# Side-chain preferences of a minibinder against an archease domain

## The target and its site

The target is an archease domain-containing protein from Planctomycetota, and the sequence used may represent a single domain of it.

Target sequence: MYELFEHTADLGLRVRAADLDTLFAEAAACLFAAVVEDIGTVEPRTQVTVELAGTDREFLLFDWLRDLLLKSDEDHMVFGRFEVRVRDDGLTGTAWGEPFDPARHMLAHEVKAITYHELKVVRDGDGWLAEVIVDI

The binder is a 70-residue, three-helix miniprotein.

Starting binder sequence: REPIERLLEFQFKMNRNNDDKAEVAAAIEKNFAGFKEFLRRTAGDRAAEVEEDVAYIDERVEEARQKLAQ

In silico complex, binder last:
Amino acid sequence: MYELFEHTADLGLRVRAADLDTLFAEAAACLFAAVVEDIGTVEPRTQVTVELAGTDREFLLFDWLRDLLLKSDEDHMVFGRFEVRVRDDGLTGTAWGEPFDPARHMLAHEVKAITYHELKVVRDGDGWLAEVIVDI
Amino acid sequence: REPIERLLEFQFKMNRNNDDKAEVAAAIEKNFAGFKEFLRRTAGDRAAEVEEDVAYIDERVEEARQKLAQ
Repeated sequence: MYELFEHTADLGLRVRAADLDTLFAEAAACLFAAVVEDIGTVEPRTQVTVELAGTDREFLLFDWLRDLLLKSDEDHMVFGRFEVRVRDDGLTGTAWGEPFDPARHMLAHEVKAITYHELKVVRDGDGWLAEVIVDI
Repeated sequence: REPIERLLEFQFKMNRNNDDKAEVAAAIEKNFAGFKEFLRRTAGDRAAEVEEDVAYIDERVEEARQKLAQ
């Protein structure tokens, strides 16, 4: 489960999930729900894979979202389906999407950057909470 | 140190088509201000190491600002 929230002149991503795999996948979905008005209009035509090393959950989450945003920006892609496996030594993530199509995809925000401002990945009861501020 | 260089690269890539160099410099400064805040908030007993990282960040951000002013 994810939501967008106001944060000054920027935009906040807030995600809750039972495990880290789902948390990271939902964080990516939240990011692209900020980019495309209806993420459900994104068809899973092309797959991209991200492999990251590291043990720090906040750095891994930042890097995961950063890589997706860069691929989206550089290749003019939008993504709408995500799977992530978070391990003790890193993560493997997969995103599915397609080239941006102005006839089918309505832009919501231009997301200019992922930020470390107030970035957190913490336990929330029996599950997890993540919050990420992005620049729009 | 490696996260700092990756963050700088990220900022330049995302701003590669922006001709307003003052705006690009401001974006870099803002993003790294958030990173310094994060490092300090998460330092725990590593405060001295974090302040060394902060000093390195300040140096790299100033170098980037000067490059953009050219």

The site on the target combines a helical face, running from Glu58 to Glu74, with a neighbouring strand and loop, from Val111 to Leu119. Target Asp10 and Asp135 lie on nearby strands. The binder meets this surface with its first two helices and the loop between them.

All structures and outcomes described here are computed rather than measured. Each design is made from the current lead, initially the starting binder, and is compared with it. Edits always refer to the binder.

## The helical face and its surroundings

The first design carries p.Phe10Ala. In helix 1, binder Phe10 rests against target Phe62, Arg66, Leu70, Ala113 and Ile114. The edit is predicted to decrease affinity sharply, and the binder no longer takes up a reliable position on the target. The ring spans the target's helix and strand, and a methyl group probably leaves too much of that space empty.

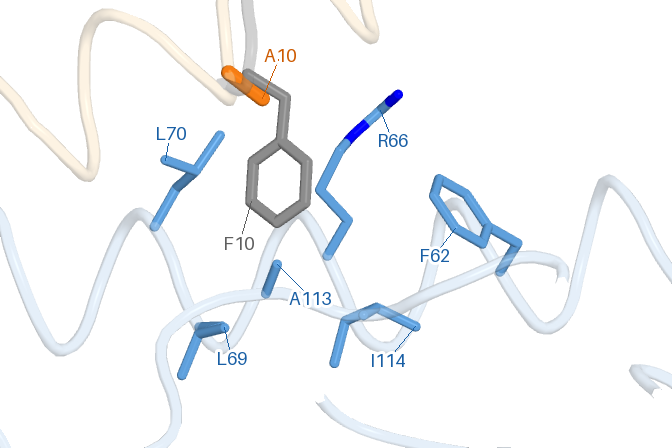
Binder p.Phe10Ala beside target Phe62, Arg66, Leu70, Ala113 and Ile114, with the old side chain in gray, the new one in orange and target residues in blue. Dashes in these pictures mark polar contacts in a single prediction; some don't hold up in repeat predictions, and the text doesn't count them.

The next design combines p.Pro3Ile and p.Phe38Leu. Binder Pro3, in helix 1, grazes target Phe59, while Phe38, in helix 2, lies against target Glu58, Phe59, Tyr116 and Leu119. With both edits installed, the binder is expected to be far inferior. Binder Ile3 only brushes target Tyr116, and Leu38 no longer reaches target Leu119. Binder Lys30 also loses its salt bridge to target Asp135, although some peripheral packing appears. Leucine may underfill the site, but the two edits cannot be separated.

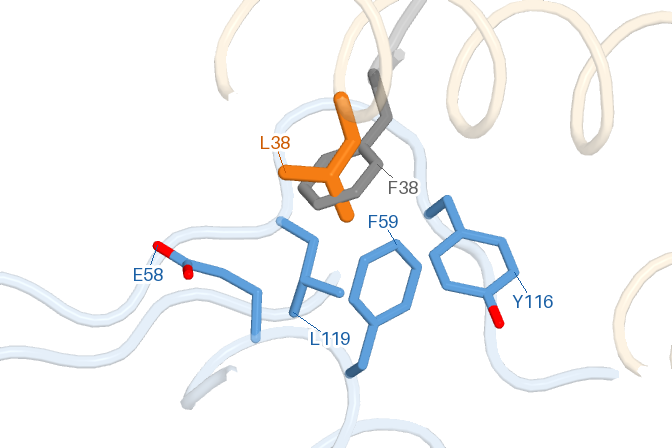
Binder p.Phe38Leu with target Glu58, Phe59, Tyr116 and Leu119.

Another design brings together p.Phe10Gln, p.Arg16Leu and p.Arg41Gln. Alongside the packing of binder Phe10, these affect loop residue Arg16, which forms a salt bridge with target Asp73, and Arg41 of helix 2, which hydrogen-bonds to the backbone of target Leu119. This form performs far worse than the current lead in the prediction, and no dependable arrangement emerges. A polar amide probably suits the nonpolar surroundings of position 10 poorly, though losing either arginine could contribute.

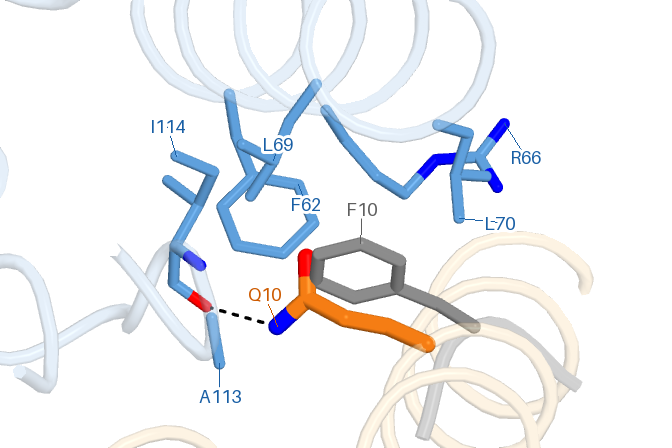
Binder p.Phe10Gln with target Phe62, Arg66, Leu69, Leu70, Ala113 and Ile114.

The edits p.Leu7Ile and p.Arg16Phe alter binder Leu7, which sits in helix 1 against target Phe62 and Tyr116, and the bridge to target Asp73. Once they are made, the modelled grip is much looser than that of the current lead. Binder Ile7 keeps only target Tyr116, Phe16 finds no stable partner, and Phe10 loses target Phe62 and Ile114. A few gains elsewhere do not compensate. Isoleucine's branching near the backbone may disturb the packing, with the lost charge pair a possible further cost.

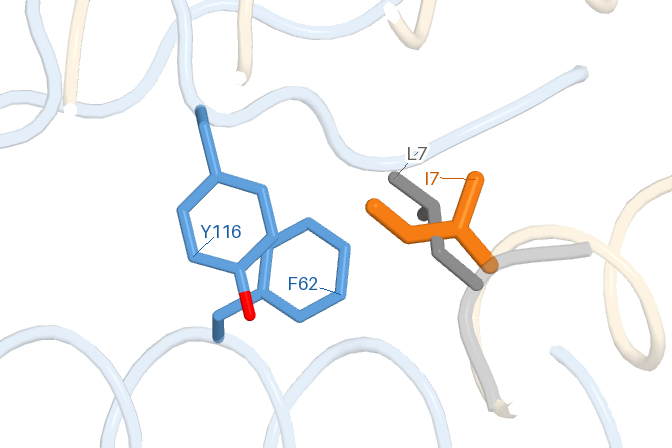
Binder p.Leu7Ile with target Phe62 and Tyr116.

## The binder's body and connecting loop

The edits p.Phe32Met, in helix 2, and p.Lys67Leu, in helix 3, replace residues that make no lasting contact with the target. This variant is predicted to bind more tightly, and it becomes the current lead. Neither new residue engages the target, although binder Asn31 shifts its hydrogen bond from the backbone of target Ile114 to target Asp135. The contacts offer no clear explanation, and an effect on the binder's own fold is only a possibility.

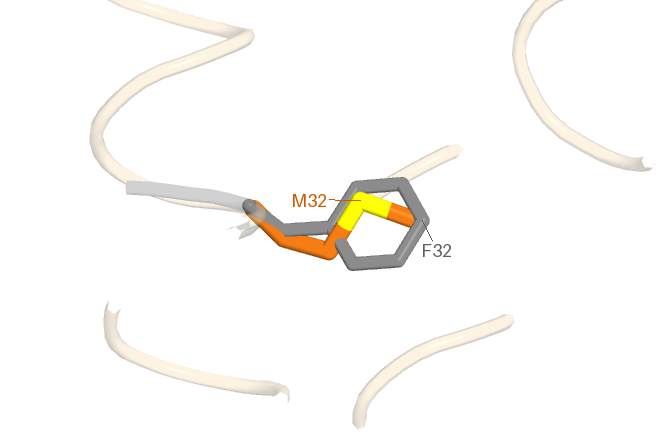
Binder p.Phe32Met, with no target residue near enough to be drawn.

On its own, p.Arg16Gln replaces the loop residue paired with target Asp73. The edit decreases computed affinity. Binder Gln16 makes only glancing contact with that aspartate and cannot form a salt bridge. This suggests that positive charge is useful at the acidic end of the target helix, and it agrees with the earlier designs containing leucine or phenylalanine here.

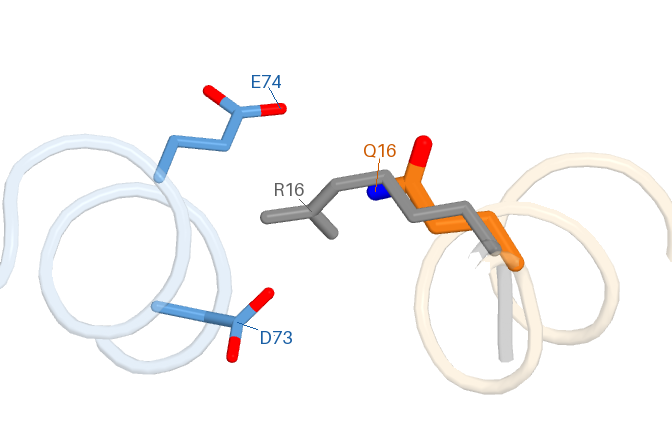
Binder p.Arg16Gln with target Asp73 and Glu74.

## Helix 1 and the adjoining contacts

The single edit p.Leu7Phe changes the binder residue lying against target Phe62 and Tyr116. With it installed, the binder is predicted to be superior, and this design becomes the current lead. Binder Phe7 keeps both partners, Pro3 settles against target Phe59, and Glu23 gains a salt bridge to target Lys112. Meanwhile, binder Phe10 loses target Phe62, and Asn31 loses its hydrogen bond to target Asp135. A broad ring probably fills the space beside the two target aromatics better than leucine does.

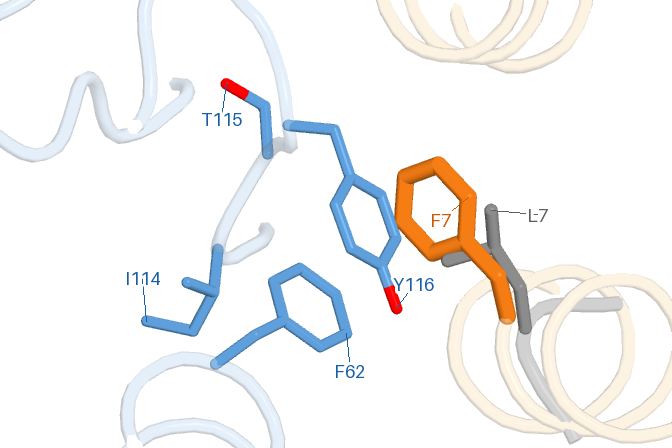
Binder p.Leu7Phe with target Phe62, Ile114, Thr115 and Tyr116.

Two charge-preserving edits follow, p.Arg6Lys and p.Glu37Asp. Binder Arg6, in helix 1, pairs with target Asp63 but also lies near the like charge of target Arg66. Binder Glu37, in helix 2, skims target His117. This form performs on a par with the current lead in the prediction and is not retained. Binder Lys6 loses the salt bridge while staying near target Arg66, and Asp37 has no consistent contact. The bridge therefore appears dispensable in this setting.

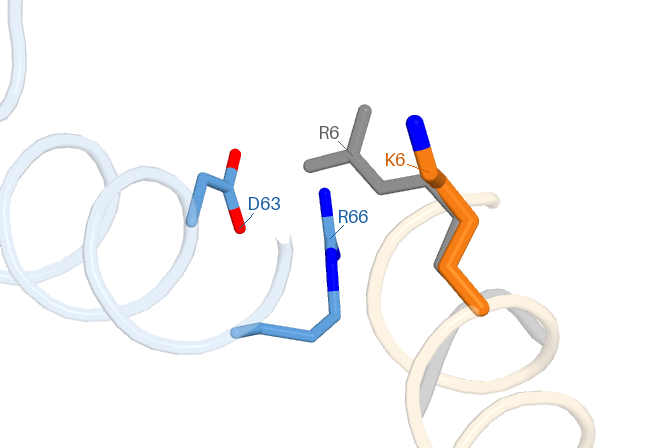
Binder p.Arg6Lys with target Asp63 and Arg66.

The next design combines p.Phe7Ser, p.Phe10Leu and p.Phe35Gln. Binder Phe7 contacts target Phe62 and Tyr116, and Phe10 now contacts target Arg66, Leu69, Ala113 and Ile114. Binder Phe35, in helix 2, rests on target Phe59 and Tyr116. With these edits, the binder is expected to hold the target far more loosely. Its position shifts: Ser7 makes only faint contacts, Leu10 touches the target helix but not the strand, and Gln35 hydrogen-bonds to target Tyr116 while losing Phe59. New polar contacts from binder Pro3 and Arg6 apparently cannot replace the combined aromatic packing.

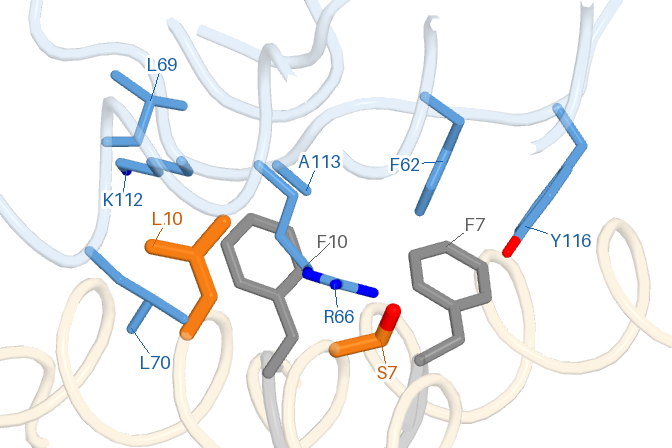
Binder p.Phe10Leu and p.Phe7Ser with target Phe62, Arg66, Leu69, Leu70, Ala113 and Tyr116.

## The polar rim

The edits p.Arg6Met, p.Arg16Ile and p.Asn31Gln replace the partners of target Asp63 and Asp73, along with a helix 2 residue that lightly touches target Ala113, Thr115 and Asp135. Predicted binding is much weaker than for the current lead, with no well-defined placement on the target. Losing binder Arg16 probably contributes, as its isolated replacement was unfavorable, but the share of each edit is unknown.

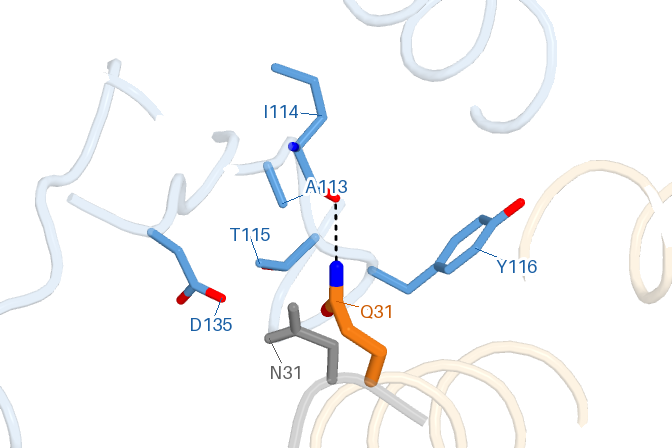
Binder p.Asn31Gln with target Ala113, Ile114, Thr115, Tyr116 and Asp135.

A further design carries p.Phe7Ala, p.Lys13Leu and p.Gly34Ser. Binder Phe7 lies against target Phe62 and Tyr116, Lys13 of helix 1 against target Leu70, and Gly34 of helix 2 just within reach of target Tyr116 and His117. Together the edits greatly decrease predicted affinity. Binder Ala7 loses target Phe62, Leu13 keeps target Leu70, and Ser34 gains packing and a hydrogen bond to the backbone of target Tyr116. Among other adjustments, binder Glu23 loses its bridge to target Lys112. The missing ring at position 7 is a plausible cause, though it is not isolated here.

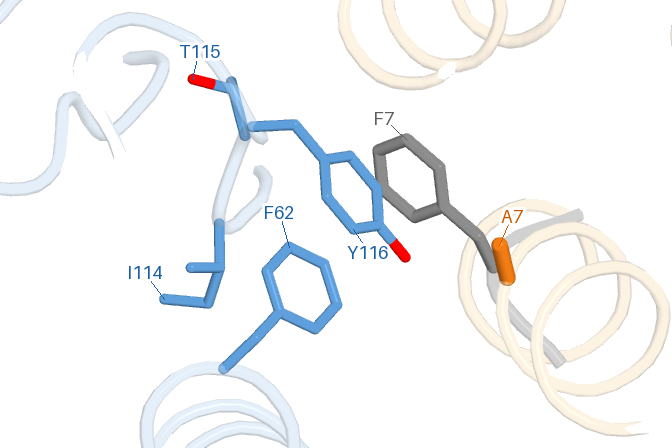
Binder p.Phe7Ala with target Phe62, Ile114, Thr115 and Tyr116.

In the design with p.Arg6Met, p.Met14Thr and p.Lys30Ala, the partner of target Asp63 is again replaced. Binder Met14, in helix 1, contacts target Leu69, Leu70, Asp73 and Lys112, while Lys30, in helix 2, bridges target Asp10 and Asp135. The resulting binder is modelled as far inferior. Binder Met6 merely grazes target Arg66, and Ala30 loses the aspartates. Binder Thr14 retains only target Lys112, packing against it and hydrogen-bonding to its backbone. Lost reach and charge pairing probably outweigh a new bridge from binder Lys13 to target Glu74.

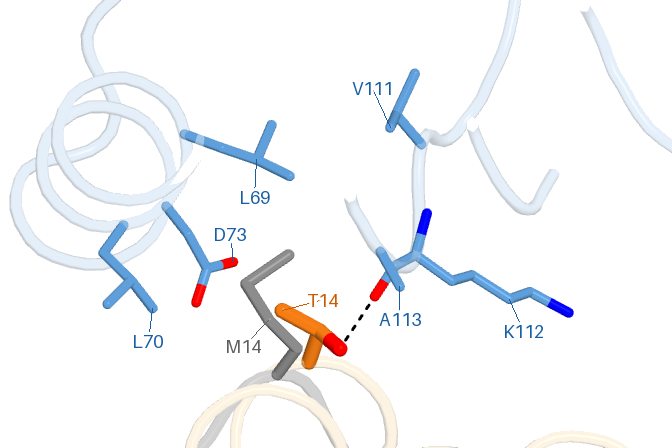
Binder p.Met14Thr with target Leu69, Leu70, Asp73, Val111, Lys112 and Ala113.

The edit p.Asp19Glu lengthens a binder loop residue that has no regular target partner. This form is predicted to perform about as well as the current lead, which stays in place. Binder Glu19 likewise remains unengaged, so the extra methylene probably changes little at the interface.

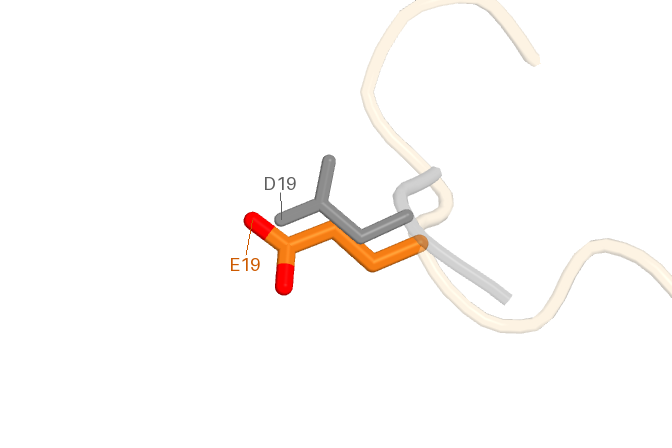
Binder p.Asp19Glu, with no target residue close enough to show.

## The target's strands and loop

The edits p.Lys30Arg, p.Phe35Ile and p.Arg41Leu all fall in helix 2. The original residues respectively bridge target Asp10 and Asp135, rest on target Phe59 and Tyr116, and hydrogen-bond to the backbone of target Leu119. Once the edits are made, the computed grip is far looser, and the binder's placement becomes uncertain. Leucine's side chain cannot supply the hydrogen bond, and the new shapes at positions 30 and 35 may fit poorly, but no single cause is established.

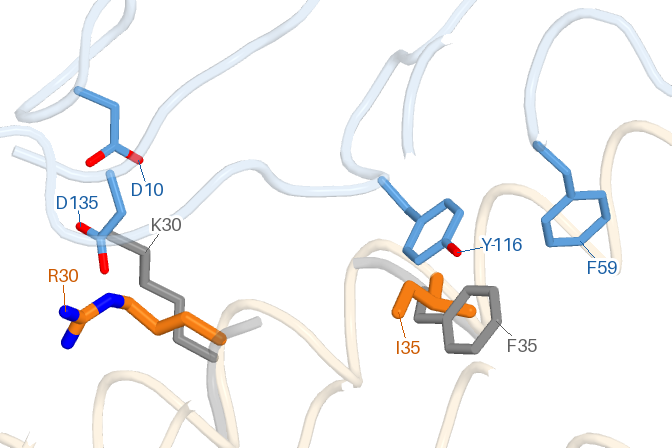
Binder p.Lys30Arg and p.Phe35Ile, laid onto the earlier design's pose, with target Asp10, Phe59, Tyr116 and Asp135.

The pair p.Phe10Ile and p.Arg41Glu changes the binder ring against target Arg66, Leu69, Ala113 and Ile114, and the hydrogen-bond donor to target Leu119. This variant is expected to bind far less tightly than the current lead, and it yields no trustworthy complex. Isoleucine may lack the ring's reach, while glutamate cannot donate the bond and brings negative charge to an acidic surface. Either could be responsible.

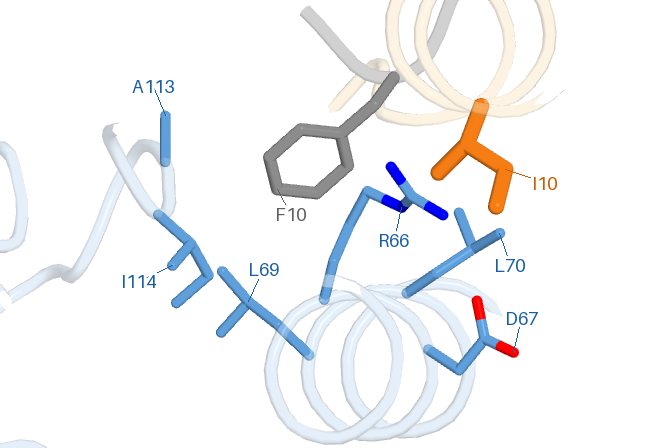
Binder p.Phe10Ile with target Arg66, Asp67, Leu69, Leu70, Ala113 and Ile114.

Another design combines p.Gly34Glu, p.Phe35Met and p.Glu52Ala. Binder Gly34 skims target Tyr116 and His117, Phe35 contacts target Phe59 and Tyr116, and Glu52, in helix 3, has no stable target contact. The edits increase predicted affinity, and the design becomes the current lead. Binder Glu34 now rests against target His117, Met35 keeps target Tyr116 but not Phe59, and Ala52 stays unengaged. The bridge from binder Glu23 to target Lys112 is lost. Added packing at position 34 and a flexible side chain at 35 may suit the target loop, but the gain belongs to the combination.

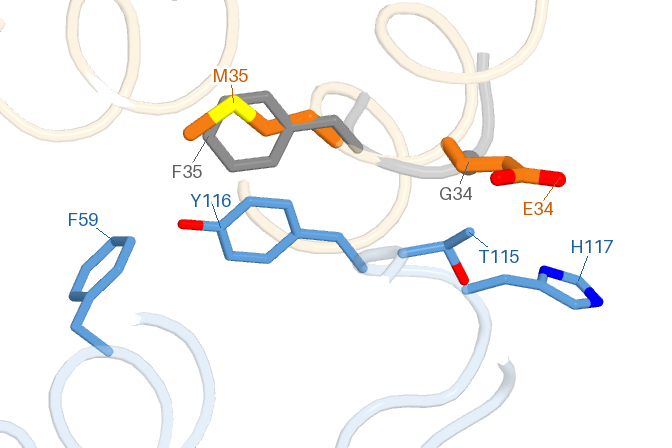
Binder p.Phe35Met and p.Gly34Glu with target Phe59, Thr115, Tyr116 and His117.

## The resulting complex

The best design overall carries p.Leu7Phe, p.Phe32Met, p.Gly34Glu, p.Phe35Met, p.Glu52Ala and p.Lys67Leu. It is predicted to bind far better than the starting binder, with a confidently modelled interface.

Final binder sequence: REPIERFLEFQFKMNRNNDDKAEVAAAIEKNMAEMKEFLRRTAGDRAAEVEADVAYIDERVEEARQLLAQ

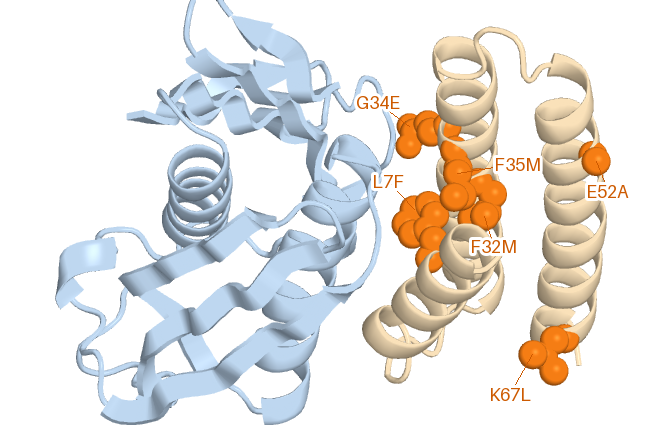
The whole final complex, with the target in pale blue, the binder in pale orange and side chains that differ from the start as orange spheres.

## What the predictions favor

The predictions favor large aromatic side chains on helix 1. Single edits support binder Phe7 against target Phe62 and Tyr116, and Phe10 across target Arg66, Leu69, Leu70 and Ala113. Combined edits, which are weaker evidence, support keeping binder Met14 beside target Leu69 and Leu70, and Phe38 against target Phe59, Tyr116 and Leu119. Binder Glu34 and Met35 are favored as part of a set, lying against target His117 and Tyr116.

Around this packing, the predictions favor positive side chains. Binder Arg16 opposite target Asp73 has direct support. Binder Lys30 at target Asp10 and Asp135, and Arg41 at the backbone of target Leu119, appear worth keeping, although neither is edited alone. Binder positions 6, 19 and 37 tolerate the charge-preserving edits tried.

On this evidence, designs should avoid smaller or polar residues at binder positions 7 and 10, and loss of the charge at position 16. New peripheral hydrogen bonds and salt bridges do not rescue the predicted binding of designs that give up central packing.